How does a small helical protein cover a strip of aromatic and aliphatic side chains that is interspersed with lysines and arginines? It has to bury the greasy groups while leaving the charged ones access to water or a polar partner. The target that poses this problem is a four-helix bundle protein from the candidate phyla of bacteria, and the binder is an 81-residue minibinder. All structures and binding effects described here are computed rather than measured.

Target sequence: MRIKTFQDIYTWKKGYKLTLKIYEATKNFPKSEAFGLKSQLRRAAVSCISNIAEGFKRLGAKDSLHFYNYSQASLEEIKCQAMPARDLNYFDQPNWEAIEQLADEAGKTLHGWIKSQKYL

Starting binder: MSELEKLKIEMFSTMASYLKKLDDLEEAGESEDNEKELKKVKKKEKKHKKEFNEMFKEIEENEGEPGFEEKLAKILRKVLQ

Predicted starting complex, target first:
């Protein structure tokens, strides 16, 4: 499978798409979660795409990898925080499934990008 | 770093910053000043999101064609004005 010329844009887009879904799905979380799960999910999502962009900005592959690893950690945080939100019924089933699918796609795409950027 | 690479990074950073600003304003609570700023940031975020979607459509349809990199740079310059 060939790496596409604009794979950096596709990688960031997957994280951005997840982020937009999280903003949409958390819009009607109860006020009690304004500084709890709502804030935590949104901040982790923004952290993910911010760190991908920061990785693109860095000049050394080792330095860039540091930021991509932070993005991977943010994706895991999203998955972890989304579970309580689902169990407390803040997400309906379609929103939970969409978030799970989008987080998986973002993670796979980021992993593929990191693999393509490793240098000996 | 090429101009196109710099433009892409600036676009990504700008979009992320609007979302962060929305979060900060919502967490600061309601006030007349916060509502004005929130409305302004939402308008800019909506505009840039629309332009991003159009950009991604252009990439999907035209990636690999001659001159596409310059076309993309032109789009990004316009978005980032």
């Amino acid at each position: 499978m060939r790496i596409k010329t604009f794979q950096d844009i596709y990688t960031w887009k997957k994280g951005y798409k997840l982020t937009l879904k999280i903003y949409e799905a958390t819009k009607n979380f109860p006020k009690s979660e304004a500084f709890g799960l709502k804030s935590q999910l949104r901040r982790a999502a923004v952290s993910c795409i911010s760190n991908i962009a920061e990785g693109f900005k860095r000049l050394g592959a080792k330095d860039s990898l540091h930021f991509y690893n932070y993005s991977q950690a943010s994706l895991e945080e999203i998955k972890c925080q989304a579970m309580p939100a689902r169990d407390l019924n803040y997400f309906d089933q379609p929103n939970w499934e969409a978030i799970e699918q989008l987080a998986d796609e973002a993670g796979k795409t980021l992993h593929g990008w990191i693999k393509s950027q490793k240098y000996l | 770093m090429s101009e196109l690479e710099k433009l892409k990074i600036e676009m990504f950073s700008t979009m992320a910053s609007y979302l962060k600003k929305l979060d900060d304003l919502e967490e600061a609570g309601e006030s007349e000043d916060n509502e004005k700023e929130l409305k302004k940031v939402k308008k800019k975020e909506k505009k840039h999101k629309k332009e991003f979607n159009e950009m991604f459509k252009e990439i999907e349809e035209n990636e690999g064609e001659p001159g596409f990199e310059e076309k993309l740079a032109k789009i990004l310059r316009k978005v980032l004005q």

The binder's first helix runs along the target from F56 and W12 to Y23 and R42. Its second helix lies against the target's I9, K13 and Y16, and the following loop and third helix meet the target's F6. Each variant is compared with the parent sequence, the best design up to that point.

E27->P/E63->N renders the binder less potent at binding the target, by prediction. Proline keeps the contact with the target's F35 but gives up the hydrogen bond to S39 and the salt bridge to R43, and it generally strains a helix. The shorter N63 loses the hydrogen bond to the target's Y10. Either swap could be responsible.

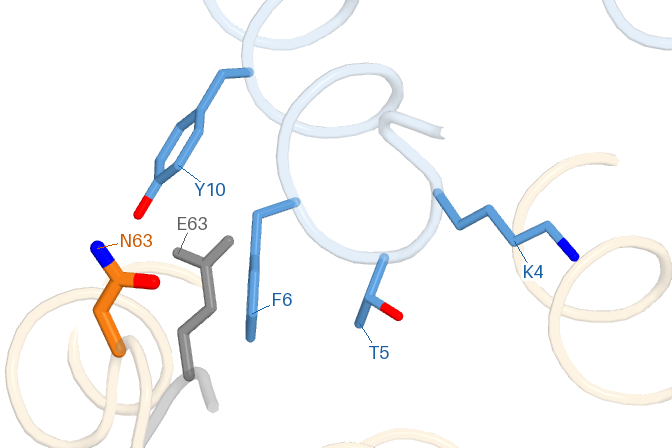
E63->N beside the target's K4, F6 and Y10, with the old side chain gray, the new one orange and target residues blue. In every panel, a dashed line is a polar contact in that particular model; the discussion ignores those that don't recur across predictions.

With E5->K/D24->K, the modelled binder may well bind the target more avidly. E5 sits near the target's D8, like charge against like, whereas K5 hydrogen-bonds to the backbone of the target's F56. K24 makes no lasting contact. Relief of repulsion is a plausible cause, though the swaps are not tested separately. Both enter the parent sequence.

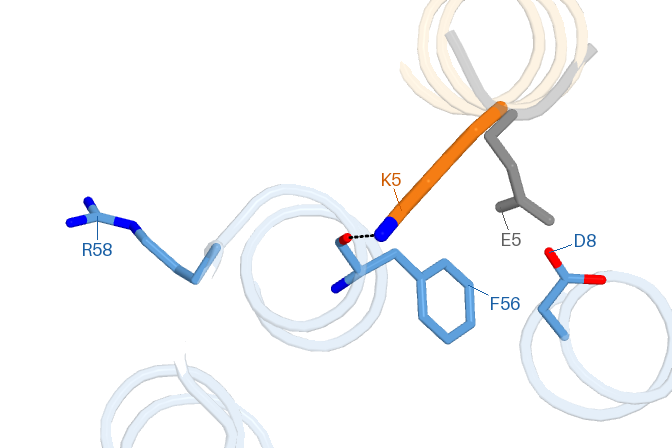
E5->K with the target's D8, F56 and R58.

Per the model, F52->W/E60->G probably lowers affinity sharply, and no reliable complex emerges. Neither original residue has much target contact in this parent. Tryptophan may be too bulky, or glycine may loosen the second helix.

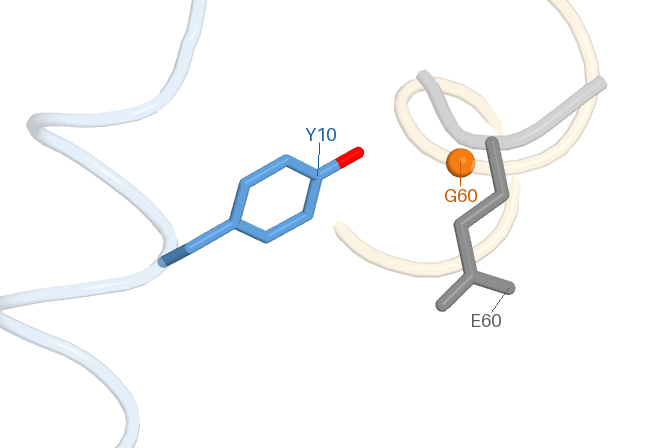
E60->G near the target's Y10, with the variant superposed on the parent's pose.

A change is made to the binder: F12->Y/E45->I. The predicted outcome for binding is an improvement. Y12 lies against the same target residues as the phenylalanine did, I9, W12, A53 and F56, while I45 makes no persistent contact. The binder's F52 and F56 now pack on the target's Y16, and its L22 on Y23, which may reflect better seating. Both swaps are carried forward.

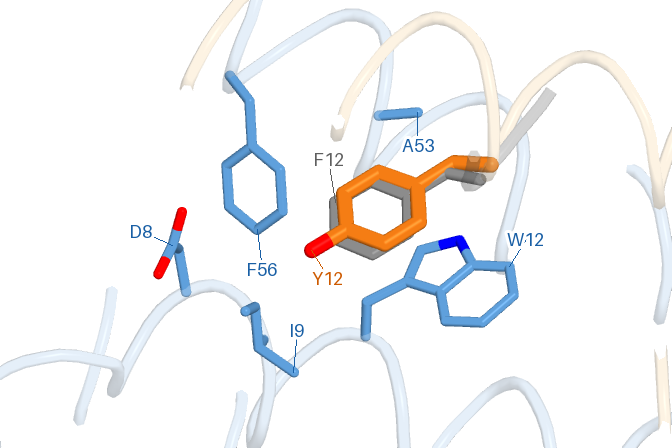
F12->Y among the target's D8, I9, W12, A53 and F56.

F52->Q/E69->Y renders the binder less potent in the model. Q52 still meets the target's W12 and Y16, and Y69 touches T5 as well as F6. The contacts leave the decline unexplained, although a polar amide may be costly to bury between aromatic rings.

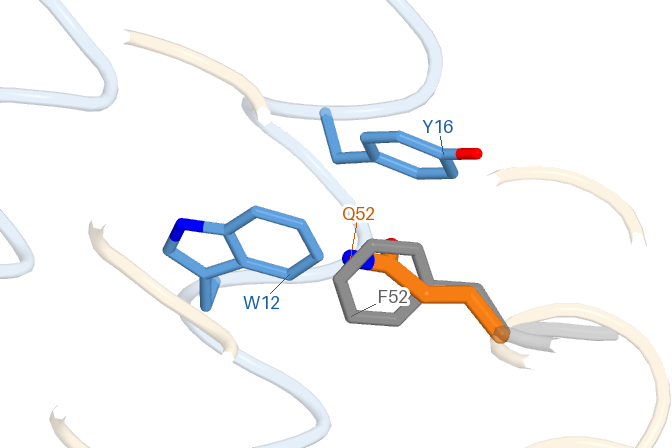
F52->Q against the target's W12 and Y16.

With Y12->L/F52->A, the binder is expected to bind less avidly. L12 no longer reaches the target's I9, and A52 keeps Y16 but loses W12. Two rings leave the neighborhood of the target's tryptophan at once, and this variant cannot tell which matters.

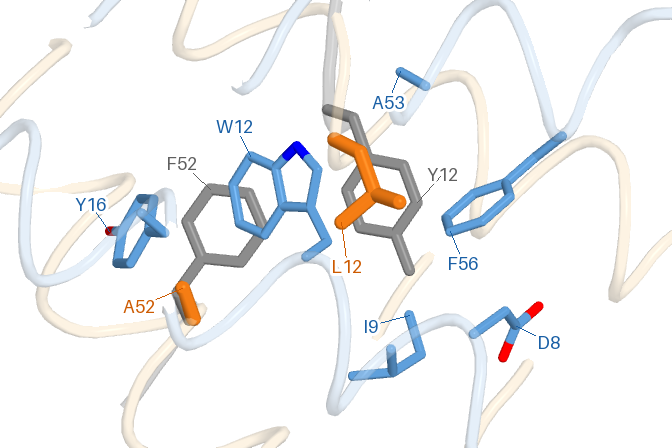
Y12->L/F52->A with the target's I9, W12, Y16, A53 and F56.

Per the model, K5->R/L22->H probably does not alter affinity. R5 hydrogen-bonds to the backbone of the target's F56 and K57, where the parent's K5 now has only a glancing contact, while H22 loses the leucine's packing on Y23. The effects may cancel, or both may be small. The parent sequence stays.

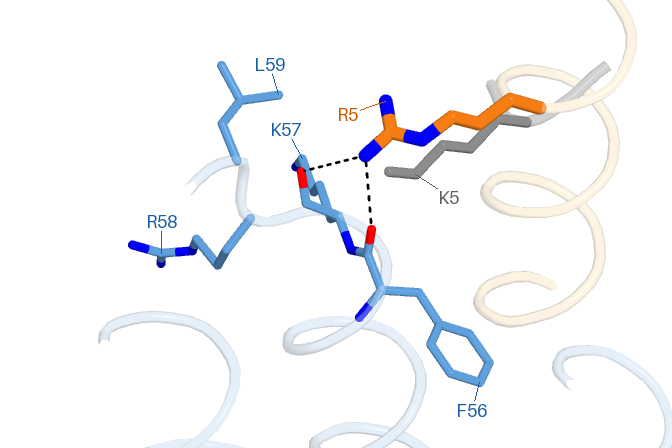
K5->R beside the target's F56, K57 and R58.

The binder receives D23->T/E69->D, and the computed outcome is no change. T23 keeps a hydrogen bond to the target's Y23 but forfeits the salt bridge to R42, and D69 only grazes F6. That salt bridge appears dispensable, perhaps because water competes well for exposed charges.

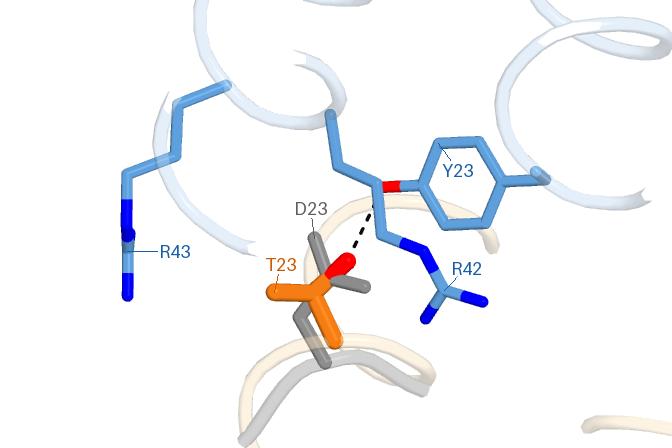
D23->T with the target's Y23, R42 and R43.

N53->S/E63->Q leaves the binder neither more nor less potent, as predicted. S53 drops a hydrogen bond to the target's K17. Q63 preserves the glutamate's packing on the target's F6 and Y10 and its hydrogen bond to Y10, suggesting that reach and polarity count for more than charge here.

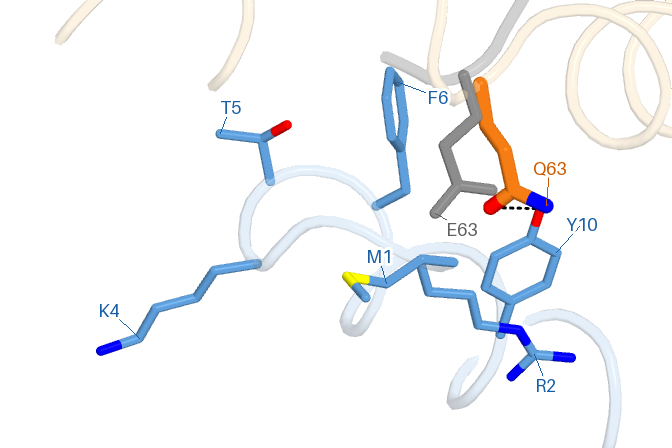
E63->Q beside the target's F6 and Y10.

With F52->A alone, the modelled binder may well bind just as before. Contact with the target's W12 goes, but the binder's H48 now packs on and hydrogen-bonds to Y16, possibly compensating. The earlier decline with Y12->L/F52->A therefore points to the loss of Y12, alone or in combination.

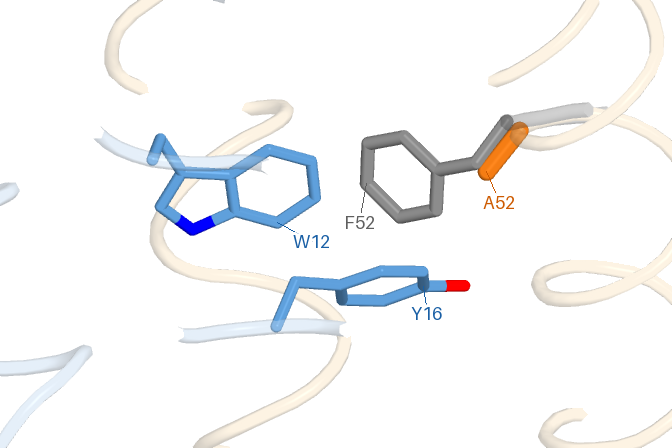
F52->A facing the target's W12 and Y16.

Per the model, L4->A/E63->A probably lowers affinity. L4 hardly touches the target to begin with. A63 still meets the target's F6 but loses all contact with Y10, as does the binder's I59. Together with the asparagine and glutamine variants, this suggests that position 63 needs a long polar side chain, although it is never swapped alone.

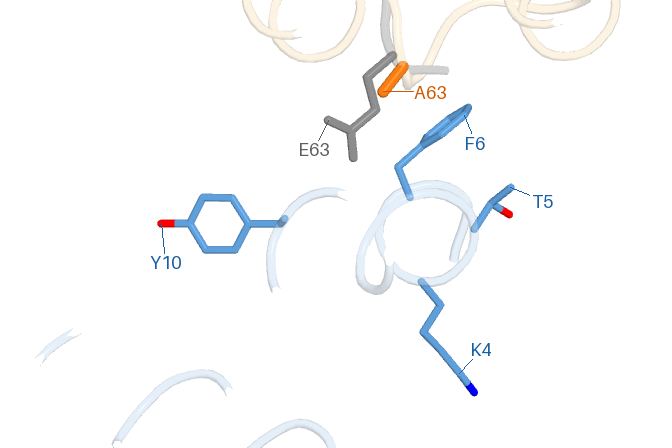
E63->A near the target's F6 and Y10.

The swap K20->R brings no change in predicted binding. Arginine retains the packing on the target's V46 and adds a hydrogen bond to S50, which may be worth little more than the bond to water it displaces.

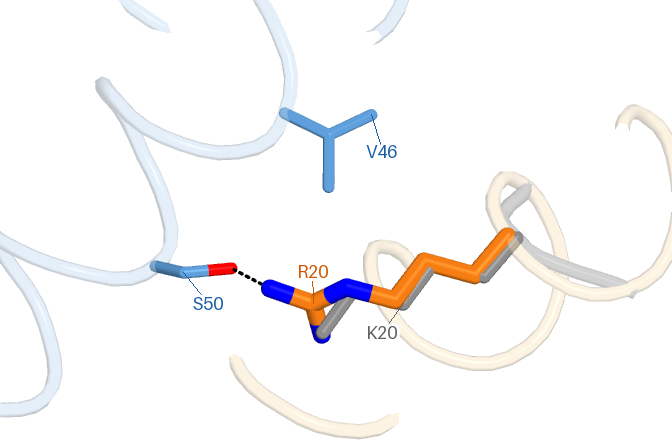
K20->R with the target's V46 and S50.

K5->V/E69->A renders the binder far less potent by prediction, with no dependable bound structure. In the parent, K5 only brushes the target's F56 and E69 rests on F6. Such modest contacts do not account for so large a fall, though valine's poor fit to helices could contribute.

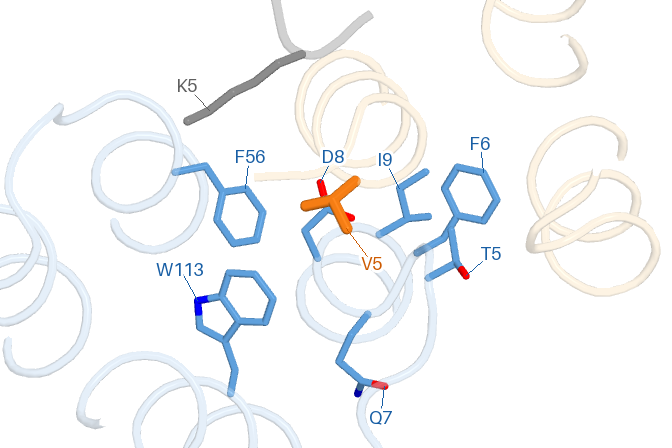
K5->V near the target's D8, I9 and F56, with the variant superposed on the parent's pose.

With Y12->L/D23->N, the binder is predicted to bind much less avidly. L12 loses the target's I9 and A53, N23 loses the hydrogen bond to Y23 and the salt bridge to R42, and the binder's E63 lets go of Y10. Since threonine is tolerated at position 23, suspicion falls again on the leucine, though asparagine may add to the damage.

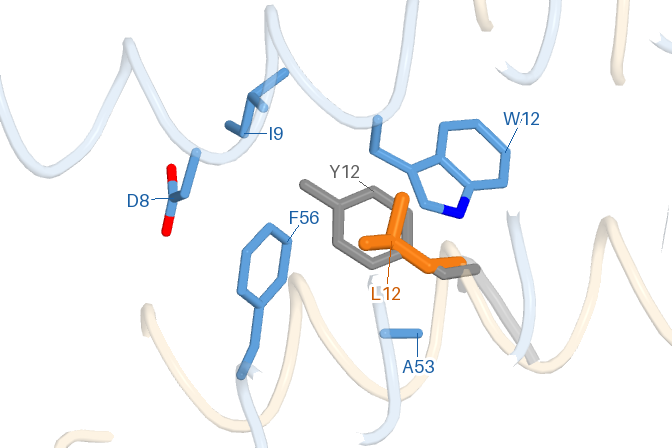
Y12->L among the target's I9, W12, A53 and F56.

Per the model, D23->Q/E27->Q probably leaves affinity unaltered. Q23 hydrogen-bonds to the target's R42 in place of Y23. Q27 stays on F35 and hydrogen-bonds to S39 and the backbone of A34. Neutral amides seem able to replace both acids, even beside the target's arginines.

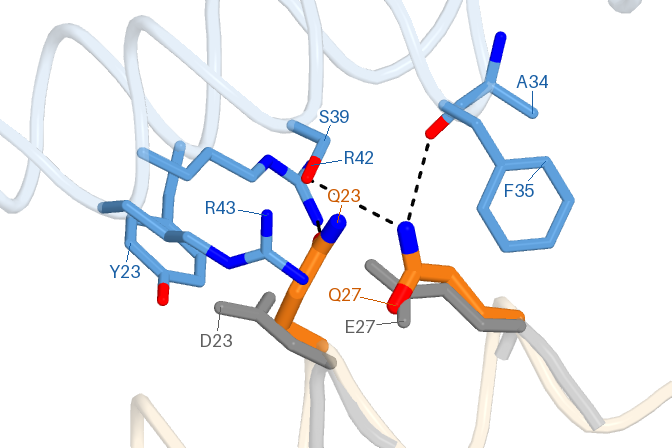
D23->Q/E27->Q with the target's Y23, A34, F35, S39 and R42.

The binder is changed by L19->E/F56->Y. The computed outcome is a steep decline, with no credible complex. In the parent, L19 packs on the target's Y23 and V46, and the binder's F56 on I9, K13 and Y16. Burying a carboxylate at position 19 is the likelier penalty, but the added hydroxyl cannot be excluded.

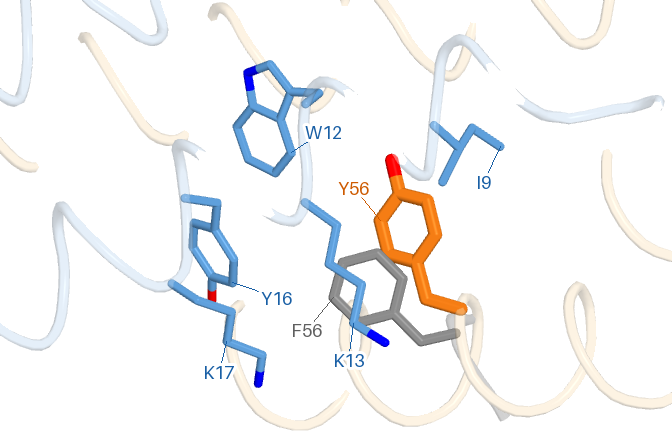
F56->Y near the target's I9, K13 and Y16, with the variant superposed on the parent's pose.

Y12->S/F52->M makes the binder less potent in the model. M52 keeps both of the phenylalanine's partners, whereas S12 retains the target's W12 and A53 but loses I9 and F56. Like leucine, serine probably covers too little of this patch.

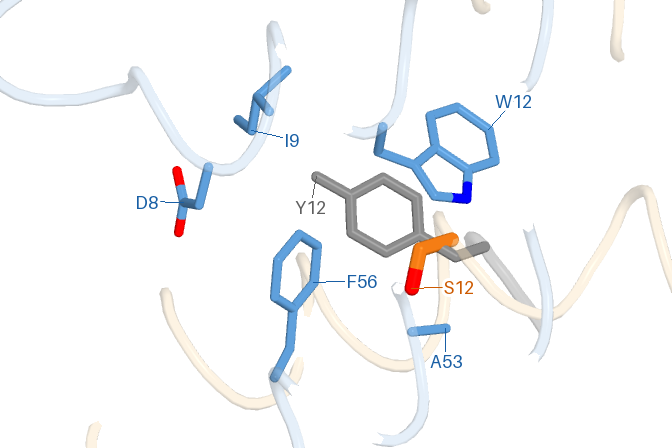
Y12->S among the target's I9, W12, A53 and F56.

With M15->A, the modelled binder may well bind more avidly. Methionine lies on the target's Y16, while alanine sits against W12. The binder's K8 regains packing on the target's D8, and its E27 the hydrogen bond to S39. A small, helix-favoring residue may let the first helix settle more comfortably. This swap is retained.

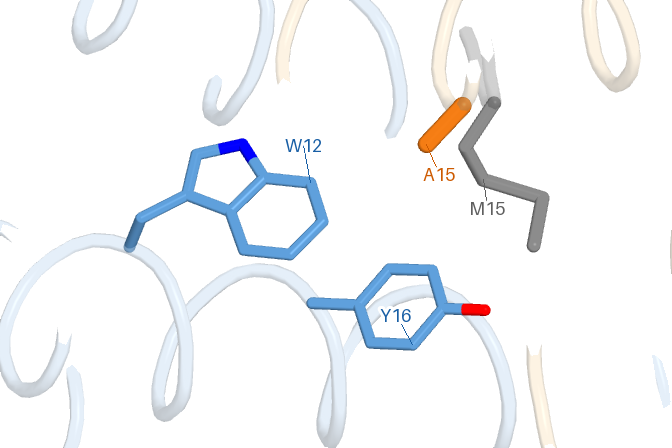
M15->A beside the target's W12 and Y16.

The best design thus carries E5->K/F12->Y/M15->A/D24->K/E45->I and is predicted to bind far better than the starting sequence. In its confidently modelled complex, Y12 also hydrogen-bonds to the target's D8.

Final binder: MSELKKLKIEMYSTAASYLKKLDKLEEAGESEDNEKELKKVKKKIKKHKKEFNEMFKEIEENEGEPGFEEKLAKILRKVLQ

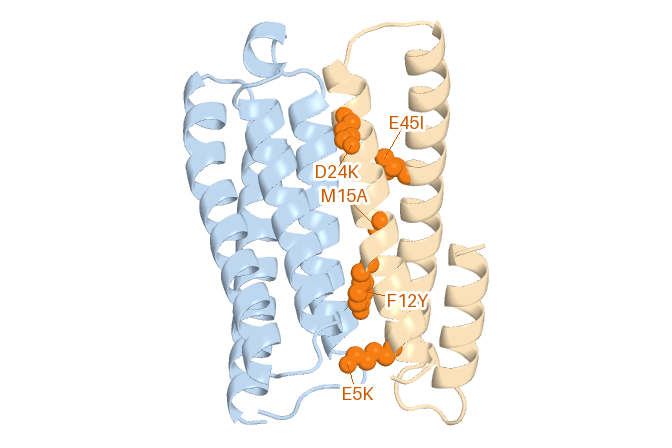
The final complex, with the target pale blue, the binder pale orange and the side chains that differ from the start as orange spheres.

The predictions favor a binder built around a nonpolar core of contacts. Position 12 calls for an aromatic ring spanning the target's I9, W12, A53 and F56, and position 15 does better with alanine than methionine. The binder's L19 covers the target's Y23 and V46, its F56 lies across I9, W12 and Y16, and its I59, F68 and L72 surround F6. These are best kept hydrophobic, although the last three are untested.

At the rim, the predictions favor glutamate or glutamine at binder position 63 to reach the target's Y10, and lysine or arginine at position 5. Positions 23 and 27 can be polar without being charged, position 52 can shrink to alanine, and an extra hydrogen bond from position 20 brings no evident gain. The choices to avoid, all inferred from paired swaps, are leucine or serine at 12, an acid at 19, a short side chain at 63, tryptophan or glutamine at 52, and proline or glycine within the binding helices.